Side-chain chemistry of a minibinder against an XRE-family regulator

A protein surface that mixes hydrophobic side chains with exposed backbone poses two chemical problems at once: a binder must fit the nonpolar groups closely, and it must offer hydrogen-bond partners to the polar groups it shields from water. The target here, the XRE-family helix-turn-helix domain of a DNA-binding transcriptional regulator from Sharpea, presents such a surface where several helices and loops meet. Its partner is a 71-residue minibinder, followed through a ranked series of variants, each made from and compared with the best design so far. All structures and effects on binding described here are computed, and none is measured.

Target sequence: MKKEFTVEYQQVLVGMRIRELRKKQGMSQEALALRSGVDRTYITTLEAGTRNMSIVSISKVCHGLNLSLEEFFTSPLFGQLIQDDTEE

Starting binder sequence: SAAPKLSRLQRIILLRAYGNDAIEYGRERGEPVTREELRRAFEEALRRFGQPPDAMEAYLDELVDEMAAAQ

The predicted pose of the binder on its target:
């Protein structure tokens, strides 16, 4: 199995995306937690890639970032848009 | 415009997020989620994001097995 499909790798990618989007908006982890309705530690561990996210949790964070789920997933971090034709 | 095409990696992450929600719901009710419930959650995720379910059929089975075993 390729490393990029492991749960650990995917948790890191999700965390990197959250941090990227939060920093782009100049928002602290505390501010994002408040806006998302979660504890600051929840944001810290999500960004560190040390916990799984449910769709409800991802949706809360997207709400705090004022982004849609589609916008959240639109990033080179998650591979190319035509990944199904990957040549690896 | 139409729903954006997701990469395989994006689809797996999305499916895991829906599966984790199903597992959390089952834990709150005191019942482990069934393989059928996981598959339904995955199919719902694909449908909501406009992704073709046929392209991932064997893949869904593997992920269902993995997540059912991990709960």

In the starting model, most contacts come from the binder's first helix. Its Arg8, Leu9, Ile12 and Arg16 meet the target's N-terminal region around Phe5 and Gln10. The binder's own Gln10, together with Ile13 and Leu14, lies against the patch formed by target Phe73 and Phe78, while binder Ala17, Tyr18, Asn20 and Asp21 follow the target from Met53 to Ile55. From the second helix, binder Phe49 reaches target Leu69 and Glu70. Every change below is made in the binder.

The first variant changes Ile12 to Val and Leu14 to Phe, and predicted affinity decreases sharply. In the starting design, Ile12 rests against target Phe5 and Gln10, and Leu14 against target Phe73. The variant cannot be placed reliably on the target, so its contacts are unknown. Shortening one side chain may loosen the fit and enlarging the other may crowd it, but the two effects cannot be separated.

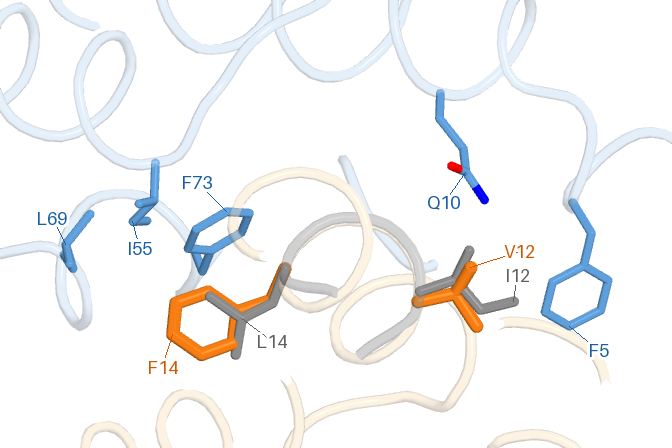
Leu14 to Phe and Ile12 to Val near target Phe5, Gln10 and Phe73, with old side chains in gray, new ones in orange and target residues in blue. Throughout, dashed lines are the polar contacts of just the one model drawn; the discussion ignores those that don't recur across predictions.

Changing Ala17 to Gly gives what is expected to be a weaker binder. Ala17 touches target Ile55 and shares a backbone hydrogen bond with it, whereas the glycine variant has no dependable bound model. Glycine removes the methyl group and makes a helix more flexible, and either effect could account for the loss.

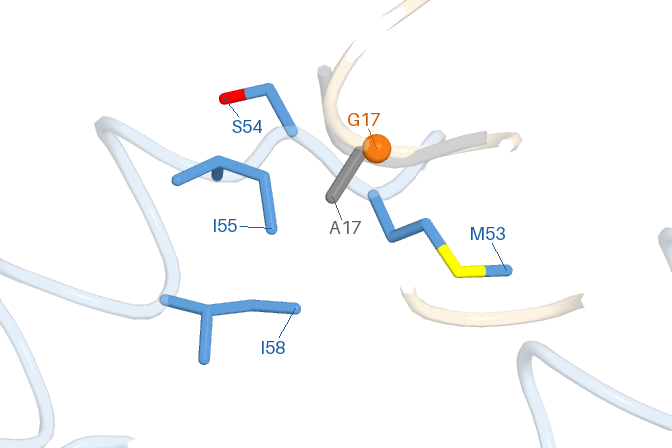
Ala17 to Gly beside target Met53, Ser54, Ile55 and Ile58.

With Leu9 to Trp, predicted affinity decreases greatly. The leucine, near the start of the first helix, sits among target Phe5, Gln10, Leu13 and Phe78. No trustworthy arrangement emerges for the tryptophan variant, and a reasonable inference is that the broad, rigid indole does not fit a space that suits leucine.

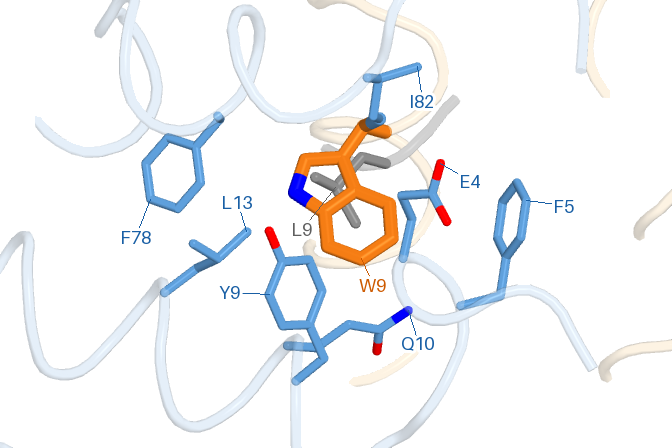
Leu9 to Trp among target Phe5, Gln10, Leu13 and Phe78.

The next variant combines Lys5 to Arg with Glu24 to Leu, and predicted affinity is essentially unchanged. Lys5, in the opening loop, only grazes target Leu81, Ile82 and Asp85, and arginine finds no lasting partner. Position 24 brushes target Ser54 with either side chain. Binder Leu9 trades target Phe5 for Glu4, but the changed positions seem too peripheral to matter much, and neither change is kept.

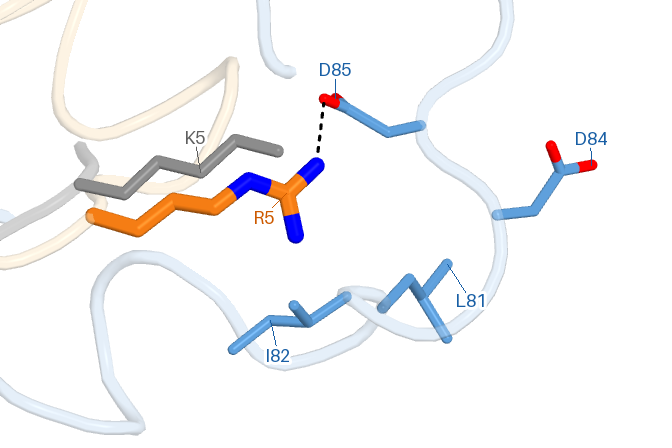
Lys5 to Arg near target Leu81, Ile82, Asp84 and Asp85.

A variant carrying Ser7 to Leu and Tyr18 to Lys is expected to be a much weaker binder. Ser7, just before the first helix, hydrogen-bonds to the backbone of target Phe78, and Tyr18 lies against target Ile55. The new complex is too uncertain to interpret. Leucine has no hydroxyl to offer and lysine replaces an aromatic face with a flexible, charged chain, so either change could be responsible.

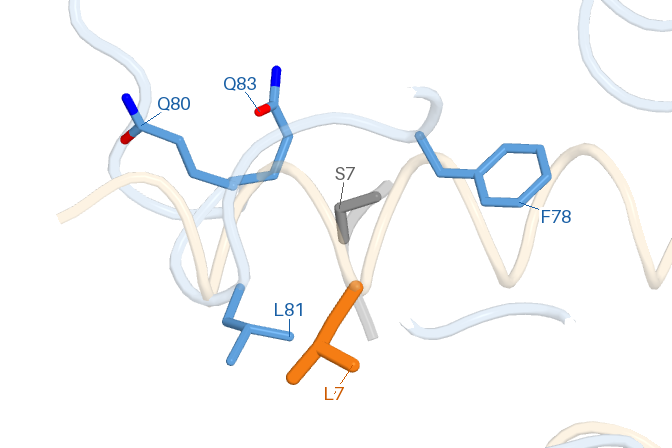
Ser7 to Leu near target Phe78, Gln80 and Leu81, with the variant superimposed on the earlier design's pose.

When Ser7 to Arg is paired with Leu14 to His, predicted affinity decreases steeply. The original residues supply the hydrogen bond to target Phe78 and a nonpolar contact with target Phe73, and no clear binding mode is found without them. Arginine may be too long to stand in for serine, or histidine too polar to replace leucine.

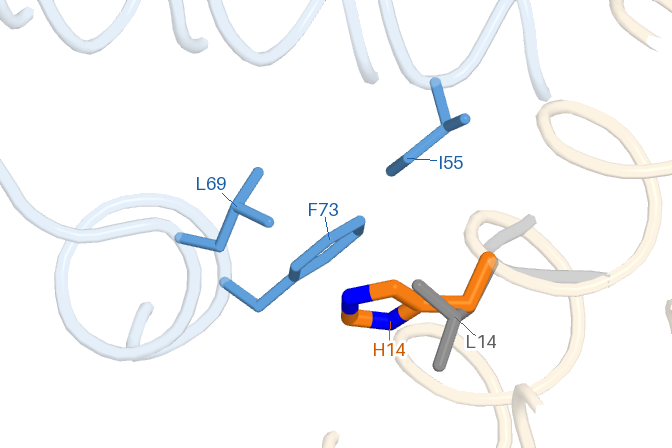
Leu14 to His near target Ile55, Leu69 and Phe73, with the variant superimposed on the earlier design's pose.

Gln10 to Asn together with Tyr25 to Arg is expected to give a stronger binder. The shorter amide preserves both the hydrogen bond to the backbone of target Phe73 and the contact with target Phe78. Farther along the helix, Arg25 just reaches target Val56, where tyrosine had no stable contact. Binder Leu9 shifts from target Phe5 to Glu4, and binder Ile13 loses target Phe73. These small differences do not explain the gain. Both changes are carried forward.

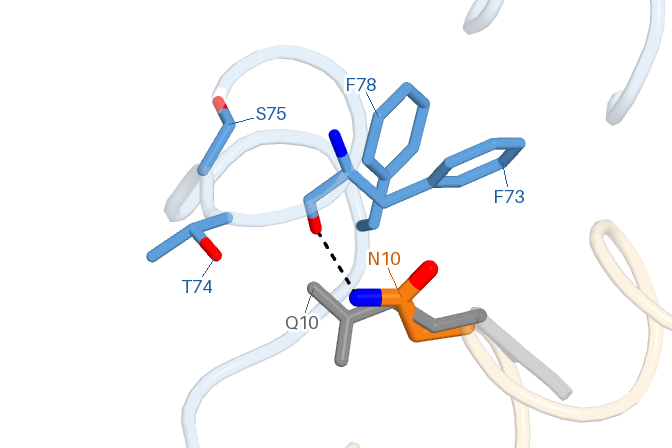
Binder Gln10 to Asn beside target Phe73, Thr74, Ser75 and Phe78.

On this background, Lys5 to Glu and Leu9 to His cause a large decrease in predicted affinity. Lys5 only skims target Leu81, while Leu9 is held against target Glu4, Gln10 and Phe78. The variant's position on the target is unresolved. A polar ring in place of the well-packed leucine is the likelier cause, although the charge reversal may contribute.

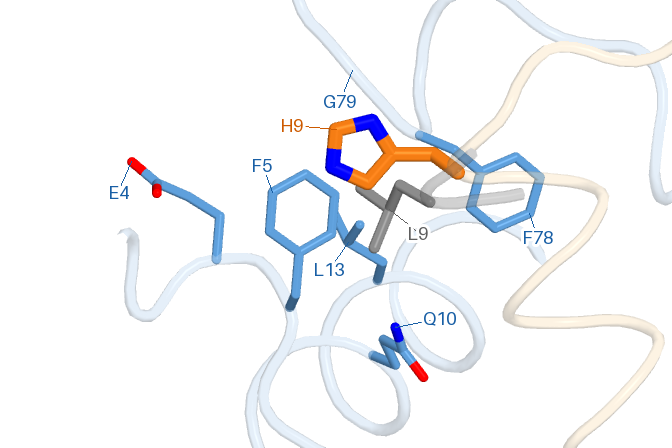
Leu9 to His among target Glu4, Phe5, Gln10, Leu13 and Phe78.

With the single change Met56 to Asp, predicted affinity increases. This position lies in a binder loop, and neither residue makes a persistent contact with the target, so the interface offers no explanation. Aspartate may suit a solvent-facing loop better than methionine does, or may act through overall charge. Asp56 becomes part of the best design so far.

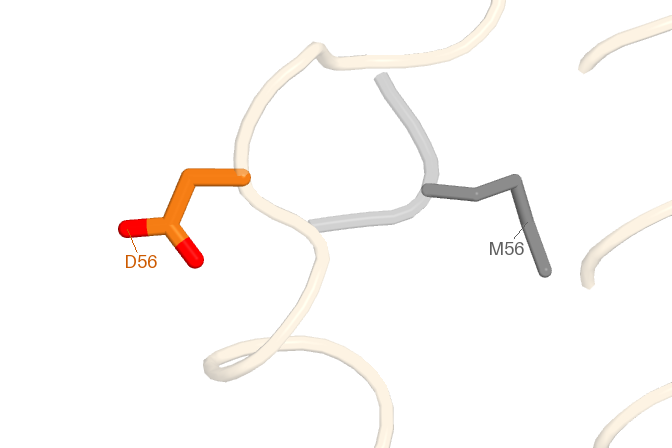
Met56 to Asp, with the old binder superimposed on the new pose and no target residue close enough to be drawn.

Combining Tyr18 to Phe with Arg25 to Tyr is expected to make a far weaker binder. Phenylalanine still lies against target Ile55, and the return to tyrosine at position 25 removes only a glancing contact with target Val56. The contacts are thus a poor guide to the size of the loss, which could reflect the missing hydroxyl at position 18, the missing charge at position 25, or both.

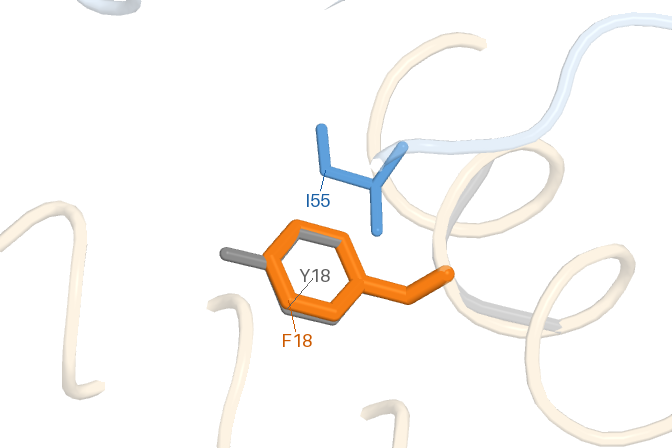
Tyr18 to Phe beside target Ile55.

Asn10 to Gln and Ala17 to Leu leave predicted affinity about where it was. Leucine retains the backbone hydrogen bond and packing with target Ile55 and extends to target Met53, Ser54 and Ile58. Glutamine keeps the hydrogen bond to target Phe73 but loses a backbone bond to target Phe78. Elsewhere, target Phe73 gains binder Ile13 and loses binder Leu14 and Phe49, so gains and losses may cancel. The pair is not retained.

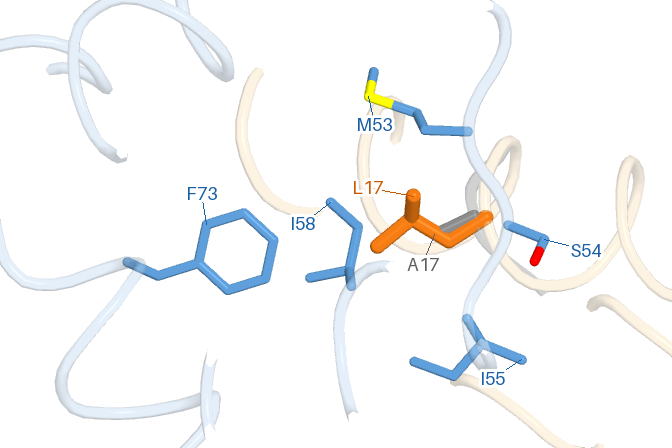
Ala17 to Leu among target Met53, Ser54, Ile55, Ile58 and Phe73.

When Ile12 to Ser accompanies Ala17 to Leu, predicted affinity increases. Serine maintains the contact that isoleucine made with target Phe5 and adds a hydrogen bond to target Gln10. Leucine again reaches beyond Ile55 to target Met53, Ser54 and Ile58, and now also to Phe73. Binder Asn10 and Ile13 close against that same ring, though Asn10 gives up its backbone bond to target Phe78. A new polar partner and fuller packing plausibly work together, and both changes are kept.

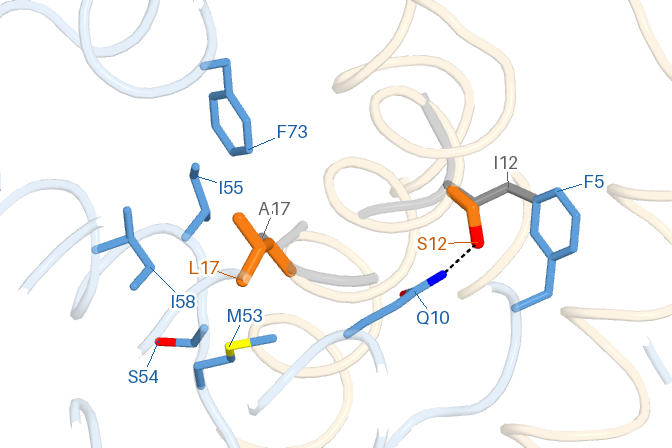
Ala17 to Leu and Ile12 to Ser with target Phe5, Gln10, Met53, Ile55, Ile58 and Phe73.

The variant with Arg16 to Gly and Tyr59 to Ala is expected to be a much weaker binder. Arg16 hydrogen-bonds to target Gln10 and to the backbone of target Phe5 while lying along Val7. Tyr59, in the binder's third helix, also touches target Phe5. No reliable complex is obtained once both side chains are cut back, probably because much of the hold on the target's N-terminal region is removed at once.

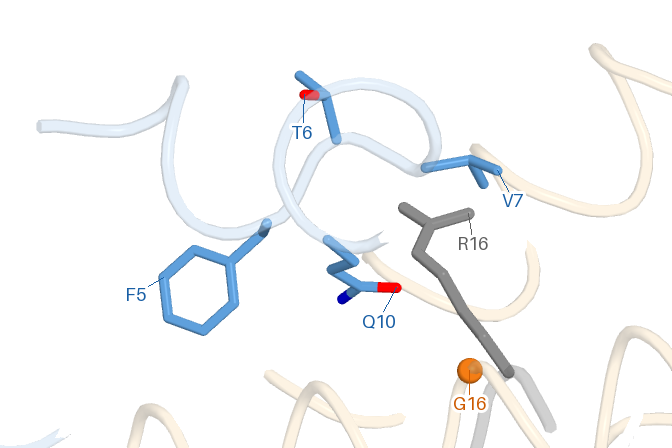
Arg16 to Gly near target Phe5, Thr6, Val7 and Gln10.

After Asn10 to Arg and Phe49 to Met, predicted affinity decreases sharply. Arginine still touches target Phe73 and Phe78 and extends to Leu81, but it lacks asparagine's hydrogen bond to the Phe73 backbone. Methionine does not sustain the contacts of Phe49 with target Leu69 and Glu70, and the salt bridge from binder Arg48 to Glu70 disappears. Binder Ser12 also leaves target Phe5. A new hydrogen bond from binder Asn20 to target Asn52 apparently cannot compensate.

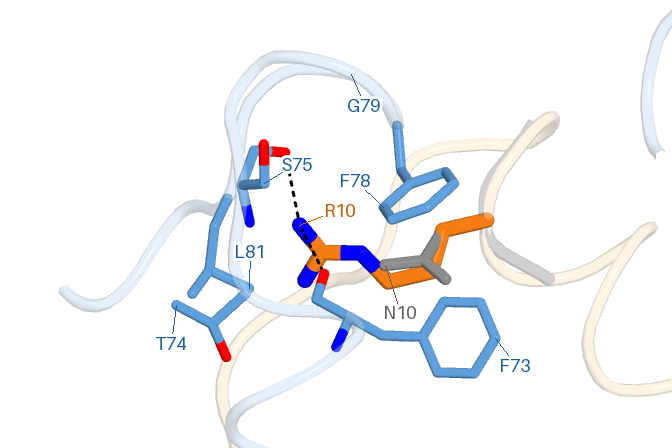
Asn10 to Arg near target Phe73, Phe78 and Leu81.

Arg8 to Leu with Arg16 to Phe is expected to yield a weaker binder. Leu8 makes only faint contact with target Phe5, against which the arginine rested, although binder Leu9 now meets that ring. Phe16 stays on target Val7 but cannot donate the hydrogen bonds to target Gln10 and the Phe5 backbone. This suggests that nonpolar bulk alone does not satisfy this part of the target.

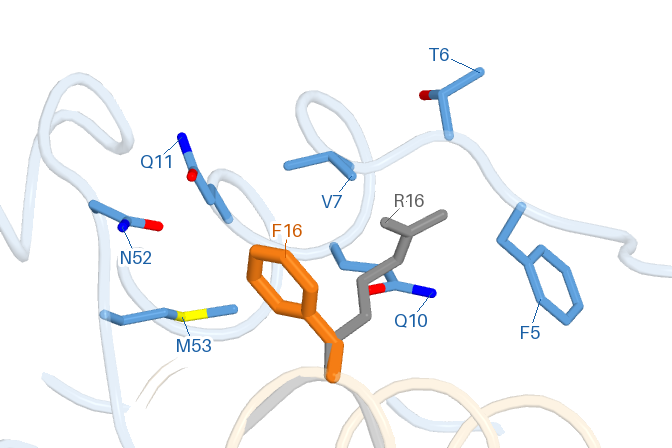
Arg16 to Phe near target Phe5, Val7 and Gln10.

Made alone, Asn10 to Gln has no appreciable effect on predicted affinity. Both amides hydrogen-bond to the backbone of target Phe73 and lie against target Phe73 and Phe78, though binder Leu17 loses its contact with Phe73. Asn10 stays. The near equivalence of the amides suggests that the earlier gain from Gln10 to Asn and Tyr25 to Arg owes more to the arginine.

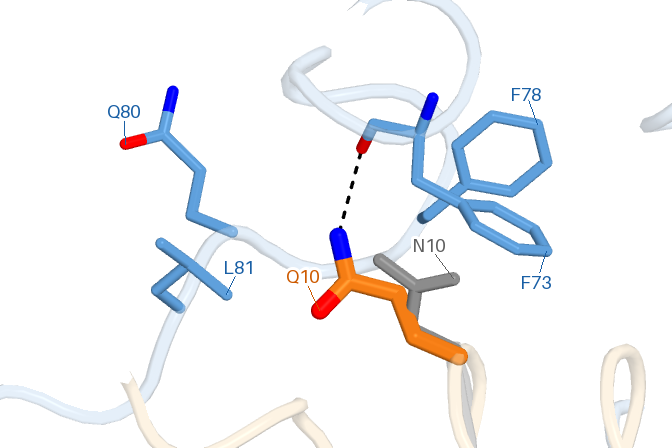
Asn10 to Gln beside target Phe73, Phe78, Gln80 and Leu81.

With Asn10 to Gln and Tyr18 to Phe together, predicted affinity holds roughly steady. Glutamine preserves the hydrogen bond to target Phe73 while its packing moves to target Phe78 and Ile82, and binder Lys5 gains a backbone bond to Ile82. Phenylalanine covers target Ile55 as tyrosine does. The hydroxyl therefore seems dispensable, which points to Arg25 to Tyr as the likelier source of the loss when that change accompanies Phe18. The best design so far is unchanged.

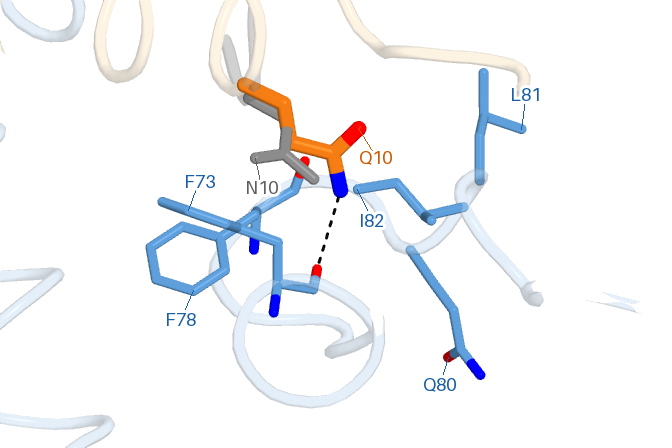
Asn10 to Gln with target Phe73, Phe78, Leu81 and Ile82.

Changing Leu17 to Phe and Phe49 to Tyr greatly decreases predicted affinity. Phe17 still meets target Met53, Ser54, Ile55 and Ile58, but loses both target Phe73 and the backbone hydrogen bond with Ile55. Tyr49 retains target Leu69 but not Glu70. Farther away, binder Ser7 loses its bond to target Phe78, and binder Leu9 leaves target Glu4 and Leu13. Extra bulk at either changed position may push the first helix out of place.

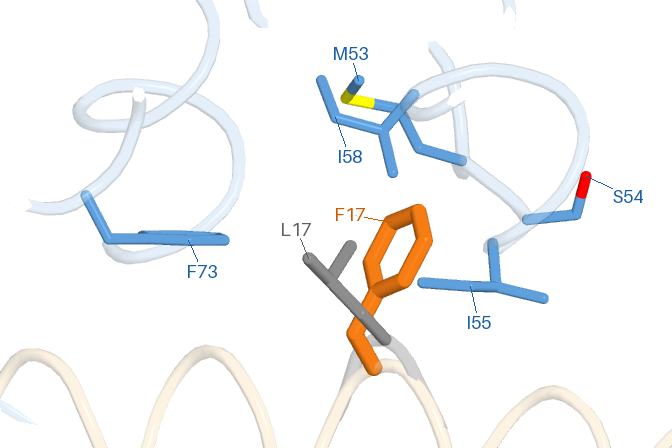
Leu17 to Phe among target Met53, Ser54, Ile55, Ile58 and Phe73.

The best design overall carries Gln10 to Asn, Ile12 to Ser, Ala17 to Leu, Tyr25 to Arg and Met56 to Asp. It is expected to be a much stronger binder than the starting design, and its interface is modelled with confidence.

Final binder sequence: SAAPKLSRLNRSILLRLYGNDAIERGRERGEPVTREELRRAFEEALRRFGQPPDADEAYLDELVDEMAAAQ

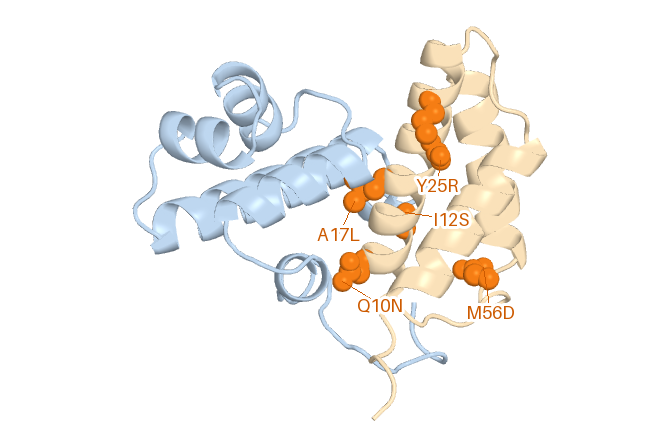
The whole final complex, with the target in pale blue, the binder in pale orange and side chains that differ from the start as orange spheres.

Against this target, the predictions favor a helix with medium-sized aliphatic side chains along its binding face: Leu9 against target Gln10 and Leu13, Ile13 and Leu14 against target Phe73, and Leu17 among target Met53, Ile55 and Ile58. Around these they favor hydrogen-bonding groups, namely Ser7 for the backbone of target Phe78, either amide at position 10 for the backbone of target Phe73, Ser12 (tested only with Leu17) for target Gln10, and Arg16 for both target Gln10 and the Phe5 backbone. An aromatic ring at position 18 covers target Ile55, and Phe49 covers target Leu69 and Glu70. Binder Asp56 and probably Arg25 also help, despite little or no direct contact.

The predictions disfavor tryptophan at binder position 9 and glycine at position 17. With less certainty, because the changes come in pairs, they also disfavor histidine at position 9, rings at positions 14 and 17, lysine at position 18, methionine or tyrosine at position 49, and replacements that remove the hydrogen bonds made at positions 7, 10 and 16.